Target: outer membrane lipoprotein from Afifella (possibly a single domain of it): MHTRYITAAVLLSAAFLAGCQTGIGGREISSPVEGRWMSSDRVFVSTFSNGAMTTEDAKTGAQLATGSYNMAGPQTVEISWYSIATKQQRAATCTLAGSSSMTCRQPGASFTLHRV

Starting design, a 64-residue minibinder: DDDDIIYVRTIAEKVDEKFTKQYNFRYEEVEKDGKKKRIFEMTAKEYSGFSSLFAFLGIKPVAQ

The two are predicted to dock like this:
């Protein structure tokens, strides 16, 4: 057994590599908006995943909108979507209230989403 | 009152026919400033059941 092994340095390197690899091999840390969210009127569900948003009728699953989202702050998300029903691009700024509710505001209107 | 009639209009020139048939909304088309809009007629109770959807889609109440 060679007492002059630089094996300790190799072990430190392995720990270093393992930390990097396990952190990178997955996805980025989930945004607090990731998942399924139902509107307060229970008519639609929006799904937020990997920067994309889709919105479907809660009863039939018919697609109502597609879009994207970006965190603008720790409790603030900006969402942008194409409304299929009105054929218009729309946007809102949503504020999270805890982990299960957010209120989304637009000029002249607002809606609230609840995690399901 | 839940039976009060509310008129709701789109902000778009046209609303997809598939959407109106899916929810069975009663409506009339009107033109204003060269743009077509739909005016939906519903009770206040019906409106309250779709208020988040209407906000999400850009469909707003109009003055009676």
């Amino acid at each position: 057994m060679h007492t002059r092994y630089i094996t300790a340095a190799v072990l430190l390197s392995a720990a270093f590599l393992a930390g990097c690899q396990t952190g990178i091999g997955g996805r980025e840390i989930s945004s607090p908006v990731e998942g399924r969210w139902m509107s307060s009127d229970r008519v639609f569900v929006s799904t937020f995943s990997n920067g994309a948003m889709t919105t479907e009728d809660a009863k039939t699953g018919a697609q109502l909108a597609t879009g994207s989202y970006n965190m603008a702050g720790p409790q603030t998300v900006e969402i942008s979507w194409y409304s299929i029903a009105t054929k218009q691009q729309r946007a809102a700024t949503c504020t999270l209230a805890g982990s299960s509710s957010m209120t989304c505001r637009q000029p002249g209107a607002s809606f609230t989403l609840h995690r399901v | 009152d839940d039976d009060d009639i509310i008129y709701v209009r789109t902000i778009a020139e046209k609303v997809d026919e598939k959407f109106t048939k899916q929810y069975n909304f009663r409506y009339e088309e009107v033109e204003k400033d060269g743009k077509k809009k739909r005016i939906f007629e519903m009770t206040a109770k019906e409106y309250s059941g779709f208020s988040s959807l209407f906000a999400f889609l850009g469909i707003k109440p109009v003055a009676q």

All structures and effects of sequence changes described here were inferred from computational predictions, not measured.

## Variant 1

Tyr23Gln/Phe50Pro was predicted to be very harmful relative to the starting design, the initial baseline. Binder Tyr23 had packed against target Val43 and Asp57 and hydrogen-bonded to the latter, while binder Phe50 also rested on Val43. The variant had no reliable placement on the target. Losing both rings may have uncovered Val43, and proline may have distorted the binder's second helix.

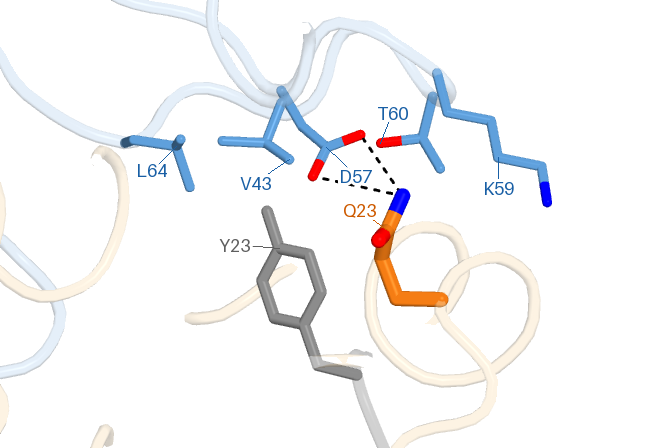
Tyr23Gln near target Val43, Asp57 and Leu64, with the old side chain gray, the new one orange and target residues blue. Here and below, any dashes link polar atoms that lie close in one sampled model; the discussion ignores those that don't recur across predictions.

## Variant 2

Tyr23Asn was predicted to bind worse. Asparagine only grazed target Lys59, giving up the tyrosine's contacts with target Val43 and Asp57. The binder shifted, and its Asp16 lost a backbone hydrogen bond to target Ala85. Although asparagine can form hydrogen bonds, it probably lacked the reach and nonpolar surface needed here.

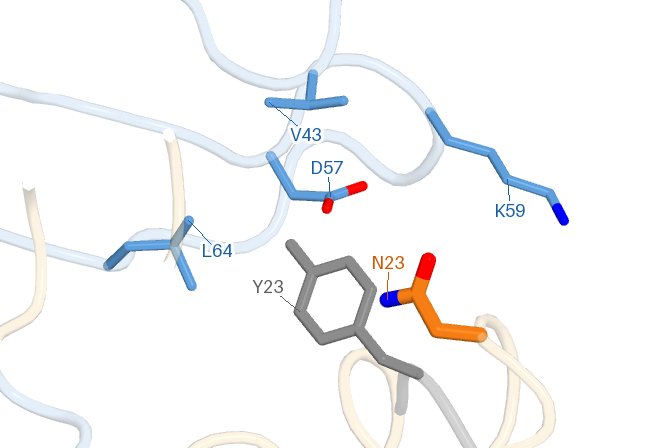
Tyr23Asn with target Val43, Asp57, Lys59 and Leu64.

## Variant 3

Val15Leu/Leu57Asn was predicted to be helpful and became the baseline. In a binder loop, Leu15 lay against target Ala85 and Thr86, where the shorter valine had only brushed Ala85. In the second helix, Asn57 traded leucine's packing on target Ala85 and backbone hydrogen bond to Thr86 for a hydrogen bond to Ser83. Binder Ser51 also gained a backbone hydrogen bond to target Asp41. Either the longer reach or the new polar pairing could have helped.

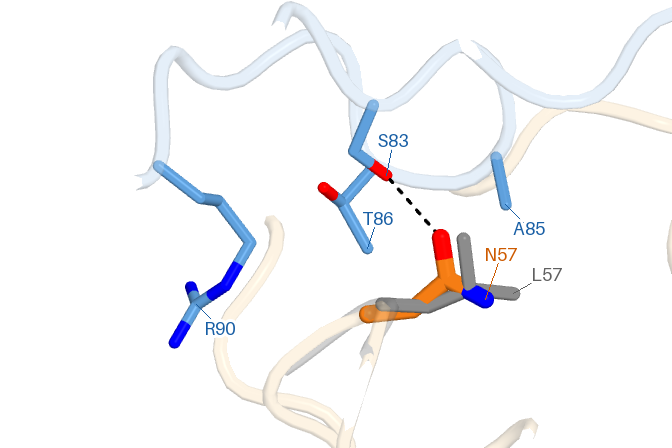
Leu57Asn with target Ser83, Ala85, Thr86 and Arg90.

## Variant 4

With Phe50Val/Phe56Ile/Lys60Phe, the binder was predicted to bind worse. Its Phe56 had sat among target Phe44, Met53, Thr55, Ala65, Trp81 and Phe111. Isoleucine kept the aromatic neighbors but lost Met53, Thr55 and Ala65, suggesting that it underfilled this largely hydrophobic pocket. Binder Val50 made only faint contact with target Val43. Binder Phe60 added packing on target Ala109, apparently without making up the difference.

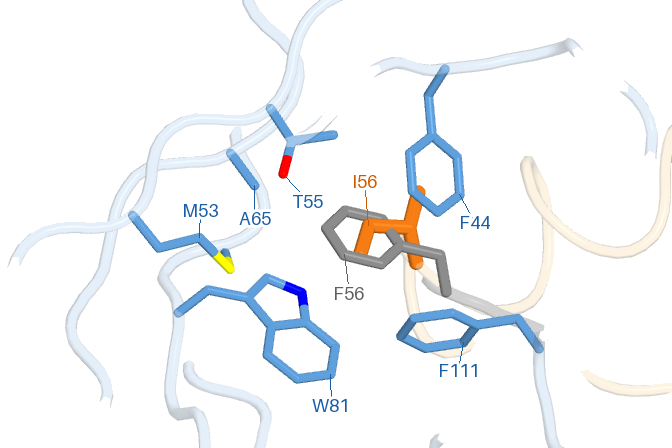
Phe56Ile among target Phe44, Met53, Thr55, Ala65, Trp81 and Phe111.

## Variant 5

Leu15Gln/Phe19Ile was predicted to be harmful. Both new side chains still met target Ala85, and binder Gln15 extended to target Lys87 as well. However, binder Asp16 lost its packing and backbone hydrogen bond with Ala85. The original hydrophobic pair may have held this stretch of binder backbone in position.

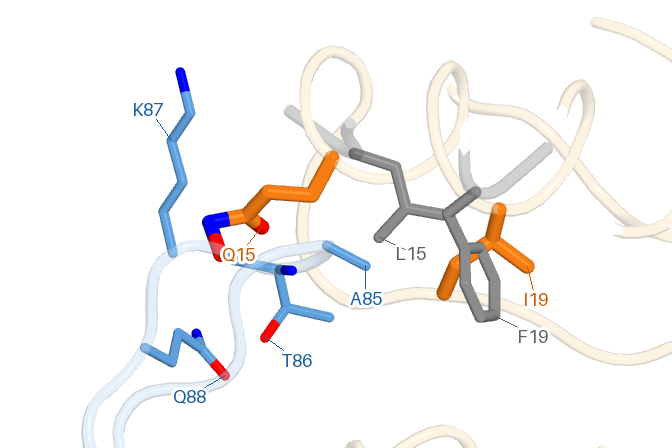
Leu15Gln/Phe19Ile beside target Ala85, Thr86, Lys87 and Gln88.

## Variant 6

Gly58Pro was predicted to bind far worse, and no dependable complex emerged. Binder Gly58, just past the second helix, had only skimmed target Arg90, so lost contacts explained little. Glycine often ends a helix with backbone angles that proline cannot adopt, and that freedom may have been needed here.

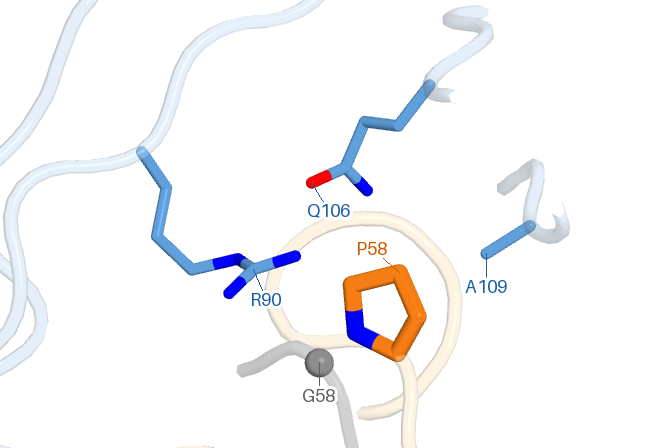
Gly58Pro laid onto the earlier design's pose, near target Arg90, Gln106 and Ala109.

## Variant 7

The Leu15Tyr/Phe19Tyr variant was predicted to bind worse. Binder Tyr15 kept leucine's contact with target Ala85 but not Thr86, and binder Tyr19 had no consistent partner. As in variant 5, binder Asp16 lost its backbone hydrogen bond to Ala85. The bulkier, more polar pair may have fitted poorly against this target loop.

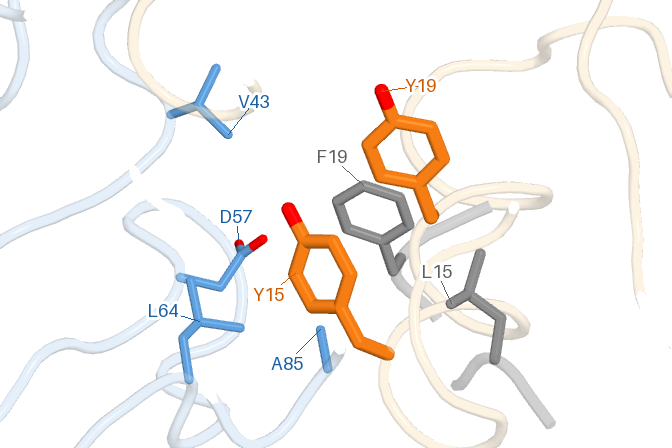
Leu15Tyr/Phe19Tyr with the old binder laid onto the new pose, near target Val43, Asp57, Leu64 and Ala85.

## Variant 8

Tyr23Ala/Ala55Leu was predicted to be severely harmful, leaving the binder's position uncertain. Alanine removed the tyrosine side chain that had engaged target Val43 and Asp57. Binder Ala55 had nestled against target Phe111 with its backbone hydrogen-bonded to Gln106, and leucine may have been too large there. The two effects could not be separated.

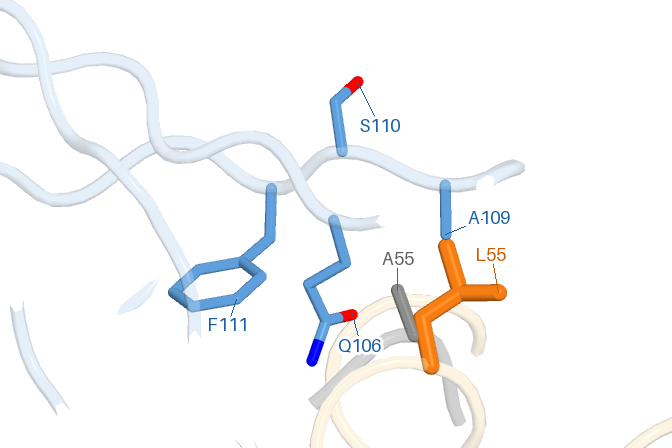
Ala55Leu with target Gln106, Ala109, Ser110 and Phe111.

## Variant 9

Ala55Gly was predicted to bind much worse, with no trustworthy placement on the target. The change removed only a methyl group, but that group had rested on target Phe111. Glycine also favors helices far less than alanine, so it may have loosened the segment carrying binder Phe56.

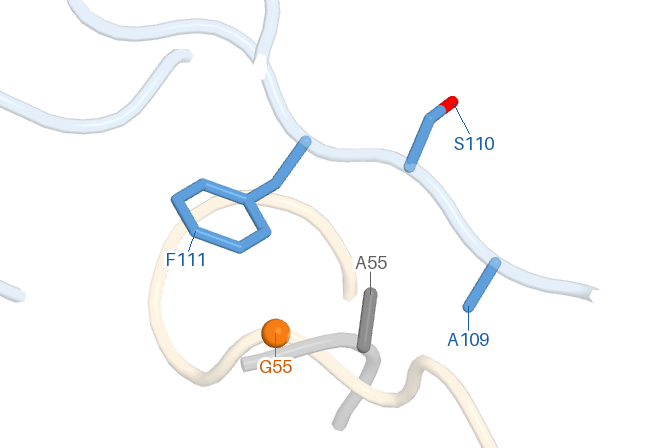
Ala55Gly laid onto the earlier design's pose, near target Ala109, Ser110 and Phe111.

## Variant 10

Phe40Tyr was predicted to bind much better and was adopted as the baseline. Neither residue, on the binder's third strand, made lasting contact with the target. Elsewhere, binder Phe19 gained packing on target Leu64 and binder Asn57 on target Ala85, while binder Leu15 and Lys60 lost some contact. These shifts did not clearly explain so large a gain; the hydroxyl may have acted through the binder's own fold.

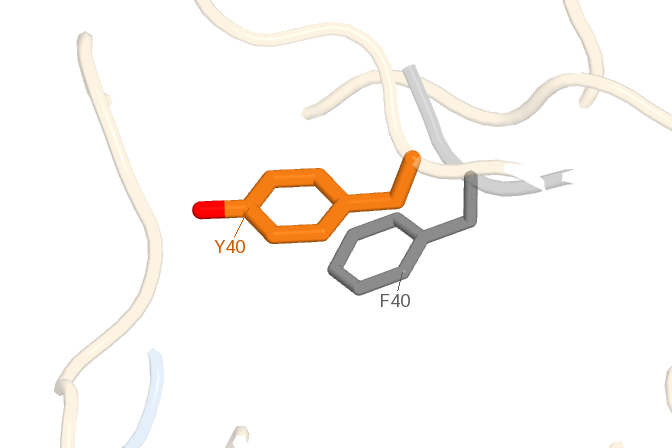
Phe40Tyr, with no target residue close enough to be drawn.

## Variant 11

Gln22Arg/Ser52Leu was predicted to be harmful. Binder Gln22, in the first helix, had hydrogen-bonded to target Asp57 and Thr60; arginine hardly reached either, despite a charge complementary to aspartate. Binder Leu52 picked up target Phe111 but lost serine's packing on Phe44. Backbone hydrogen bonds from binder positions 52 and 53 to target Asp41 also disappeared, suggesting that the larger side chain displaced the second helix.

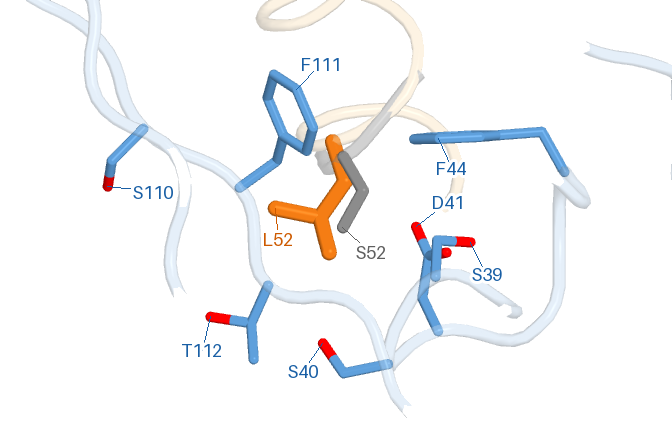
Ser52Leu with target Asp41, Phe44 and Phe111.

## Variant 12

Leu53Gln was predicted to be highly harmful, and the complex could not be modelled with confidence. Binder Leu53 had packed on target Val43 and Phe44 while its backbone hydrogen-bonded to Asp41. Glutamine is similar in size, so the likely problem was a polar amide on a hydrophobic patch.

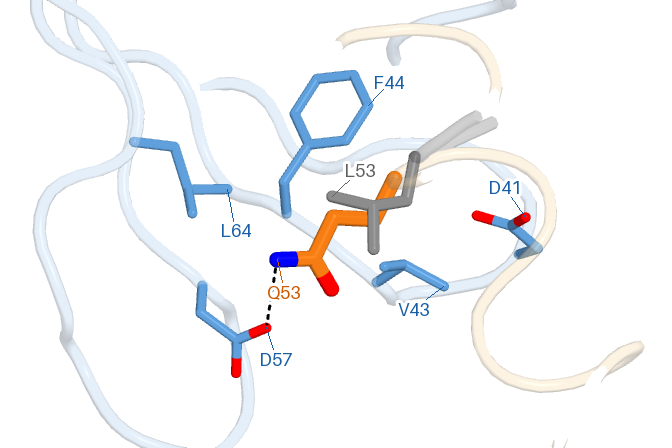
Leu53Gln with target Asp41, Val43, Phe44, Asp57 and Leu64.

## Variant 13

Val30Ile/Glu41Tyr/Phe50Tyr was predicted to bind better, and all three changes were carried forward. Binder positions 30 and 41 lay on strands with no persistent target contact before or after. Binder Tyr50 covered target Val43 as phenylalanine had. Elsewhere, binder Ala12 gained packing on target Thr86, and binder Tyr23 moved its packing from target Asp57 to Leu64. These modest rearrangements did not reveal which change mattered.

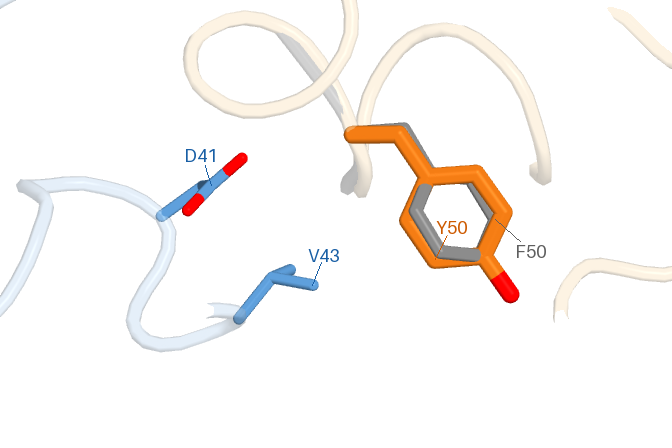
Phe50Tyr beside target Asp41 and Val43.

## Variant 14

Lys32Glu was predicted to be harmless, performing about as well as the baseline, and was not retained. Neither side chain, on the binder's second strand, engaged the target, which probably explained why reversing the charge made little difference.

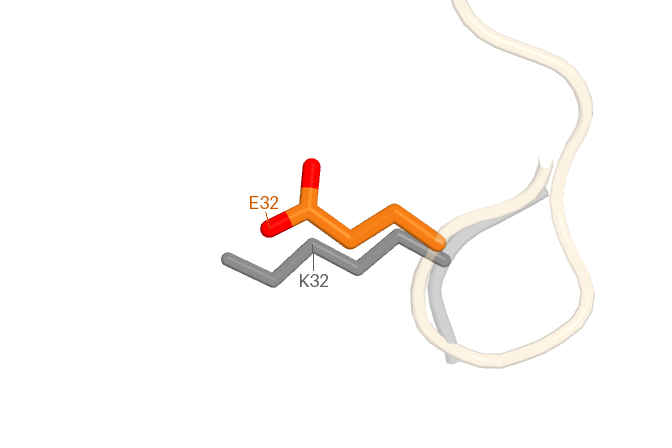
Lys32Glu, with no target residue near enough to be shown.

## Variant 15

Ser52Leu/Lys60Thr was predicted to bind worse. Binder position 60 stayed at the fringe of the interface, near target Gly108. Binder Leu52 again lost serine's packing on target Phe44 and its backbone hydrogen bond to Asp41, and binder Ser51 lost its bond to Asp41 too. Together with variant 11, this pointed to a need for a small residue at 52, although Ser52Leu was never tested alone.

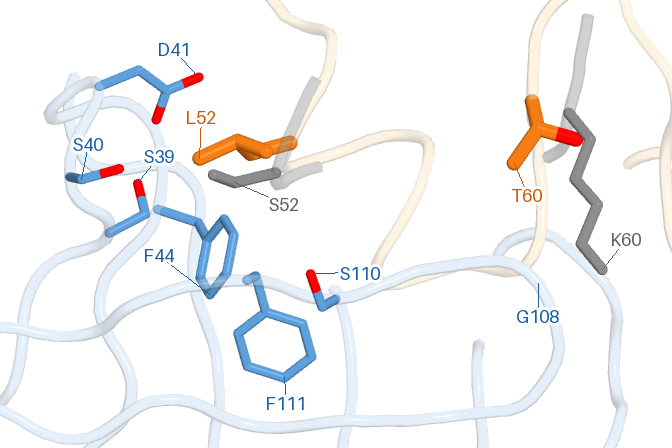
Ser52Leu/Lys60Thr with target Asp41, Phe44, Gly108 and Phe111.

## Variant 16

Phe19Leu/Asn57Leu was predicted to be strongly harmful. Binder Leu19 kept contact with target Leu64 and Ala85 and added Ile84. Binder Leu57 packed on target Leu64 and Ala85, with backbone hydrogen bonds to Ser83 and Thr86 replacing asparagine's bond to Ser83. However, binder Tyr23 came off target Val43, Ser51 off Asp41 and Ser52 off Phe44. The new local contacts may have come at the expense of the fit across the site.

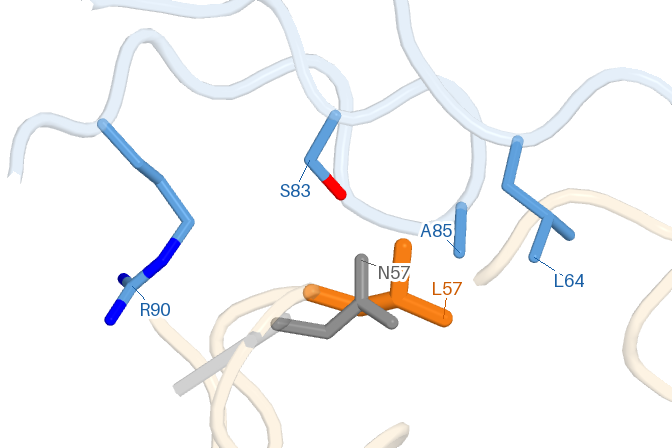
Asn57Leu with target Leu64, Ser83, Ala85 and Arg90.

## Variant 17

The Ile11Val/Leu53Phe variant was predicted to bind far worse. Binder Val11 still packed on target Gln88, as isoleucine had. Binder Phe53, however, lay against target Leu64 and Ala85, abandoning leucine's contacts with Asp41, Val43 and Phe44, and binder Tyr23 lost its packing too. Read alongside Leu53Gln, this suggested that position 53 needed leucine's shape as well as its hydrophobicity.

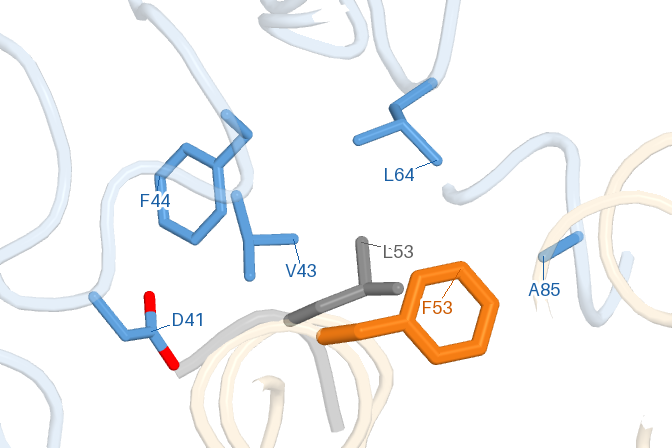
Leu53Phe with target Asp41, Val43, Phe44, Leu64 and Ala85.

## Variant 18

Phe19Trp/Asn57Gln was predicted to be very harmful. Binder Trp19 kept target Ala85 but lost Leu64. Binder Gln57 preserved the hydrogen bond to target Ser83, added one to the backbone of Leu64 and packed on Ala85. Meanwhile, binder Gln22 lost its bond to target Asp57, and binder Tyr23 left target Val43. Either larger side chain may have pushed the first helix out of place.

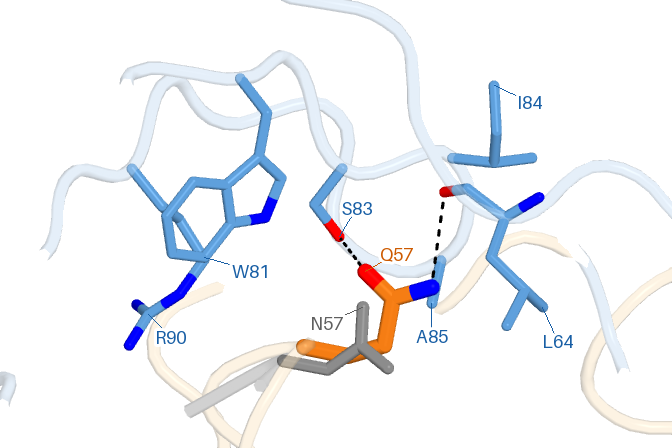
Asn57Gln with target Leu64, Ser83, Ala85 and Arg90.

## Final design and target preferences

The best design was variant 13, which differed from the start by Val15Leu/Val30Ile/Phe40Tyr/Glu41Tyr/Phe50Tyr/Leu57Asn. It was predicted to bind far better than the starting design, with a confidently modelled interface.

Final sequence: DDDDIIYVRTIAEKLDEKFTKQYNFRYEEIEKDGKKKRIYYMTAKEYSGYSSLFAFNGIKPVAQ

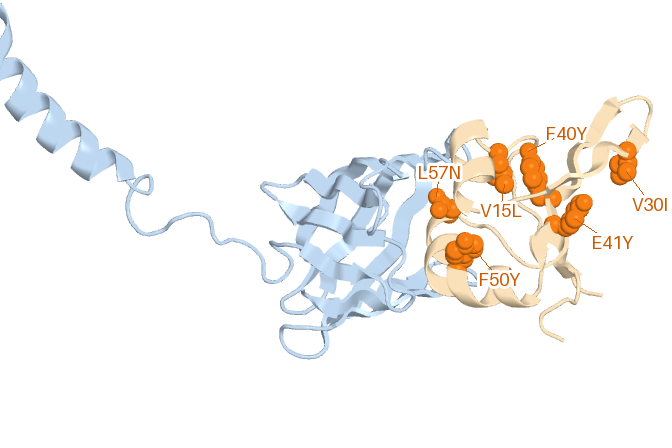
The whole final complex, with the target pale blue, the binder pale orange and side chains that differ from the start as orange spheres.

The predictions favored a closely fitted second helix on the binder: Phe56 filling the pocket around target Phe44, Trp81 and Phe111, Leu53 on target Val43 and Phe44, and Ala55 against target Phe111. They also favored an aromatic ring at 50, a small residue at 52 with the nearby backbone bonded to target Asp41, asparagine at 57 facing target Ser83, and glycine at 58.

In the binder's first helix, they favored Phe19 on target Leu64 and Ala85, Gln22 bonded to target Asp57 and Thr60, and Tyr23 both covering Val43 and bonding to Asp57. In the preceding loop, the preferred arrangement had Leu15 beside an Asp16 whose backbone paired with target Ala85. Tyrosine at binder position 40 was predicted to help greatly from outside the interface.

The clearest things to avoid, each tested alone, were asparagine at 23, glutamine at 53, glycine at 55 and proline at 58. Evidence at the other interface positions came from combined changes and was less certain. Overall, the predictions disfavored gaining local contacts at the cost of the binder's hold on target Asp41, Val43 and Phe44.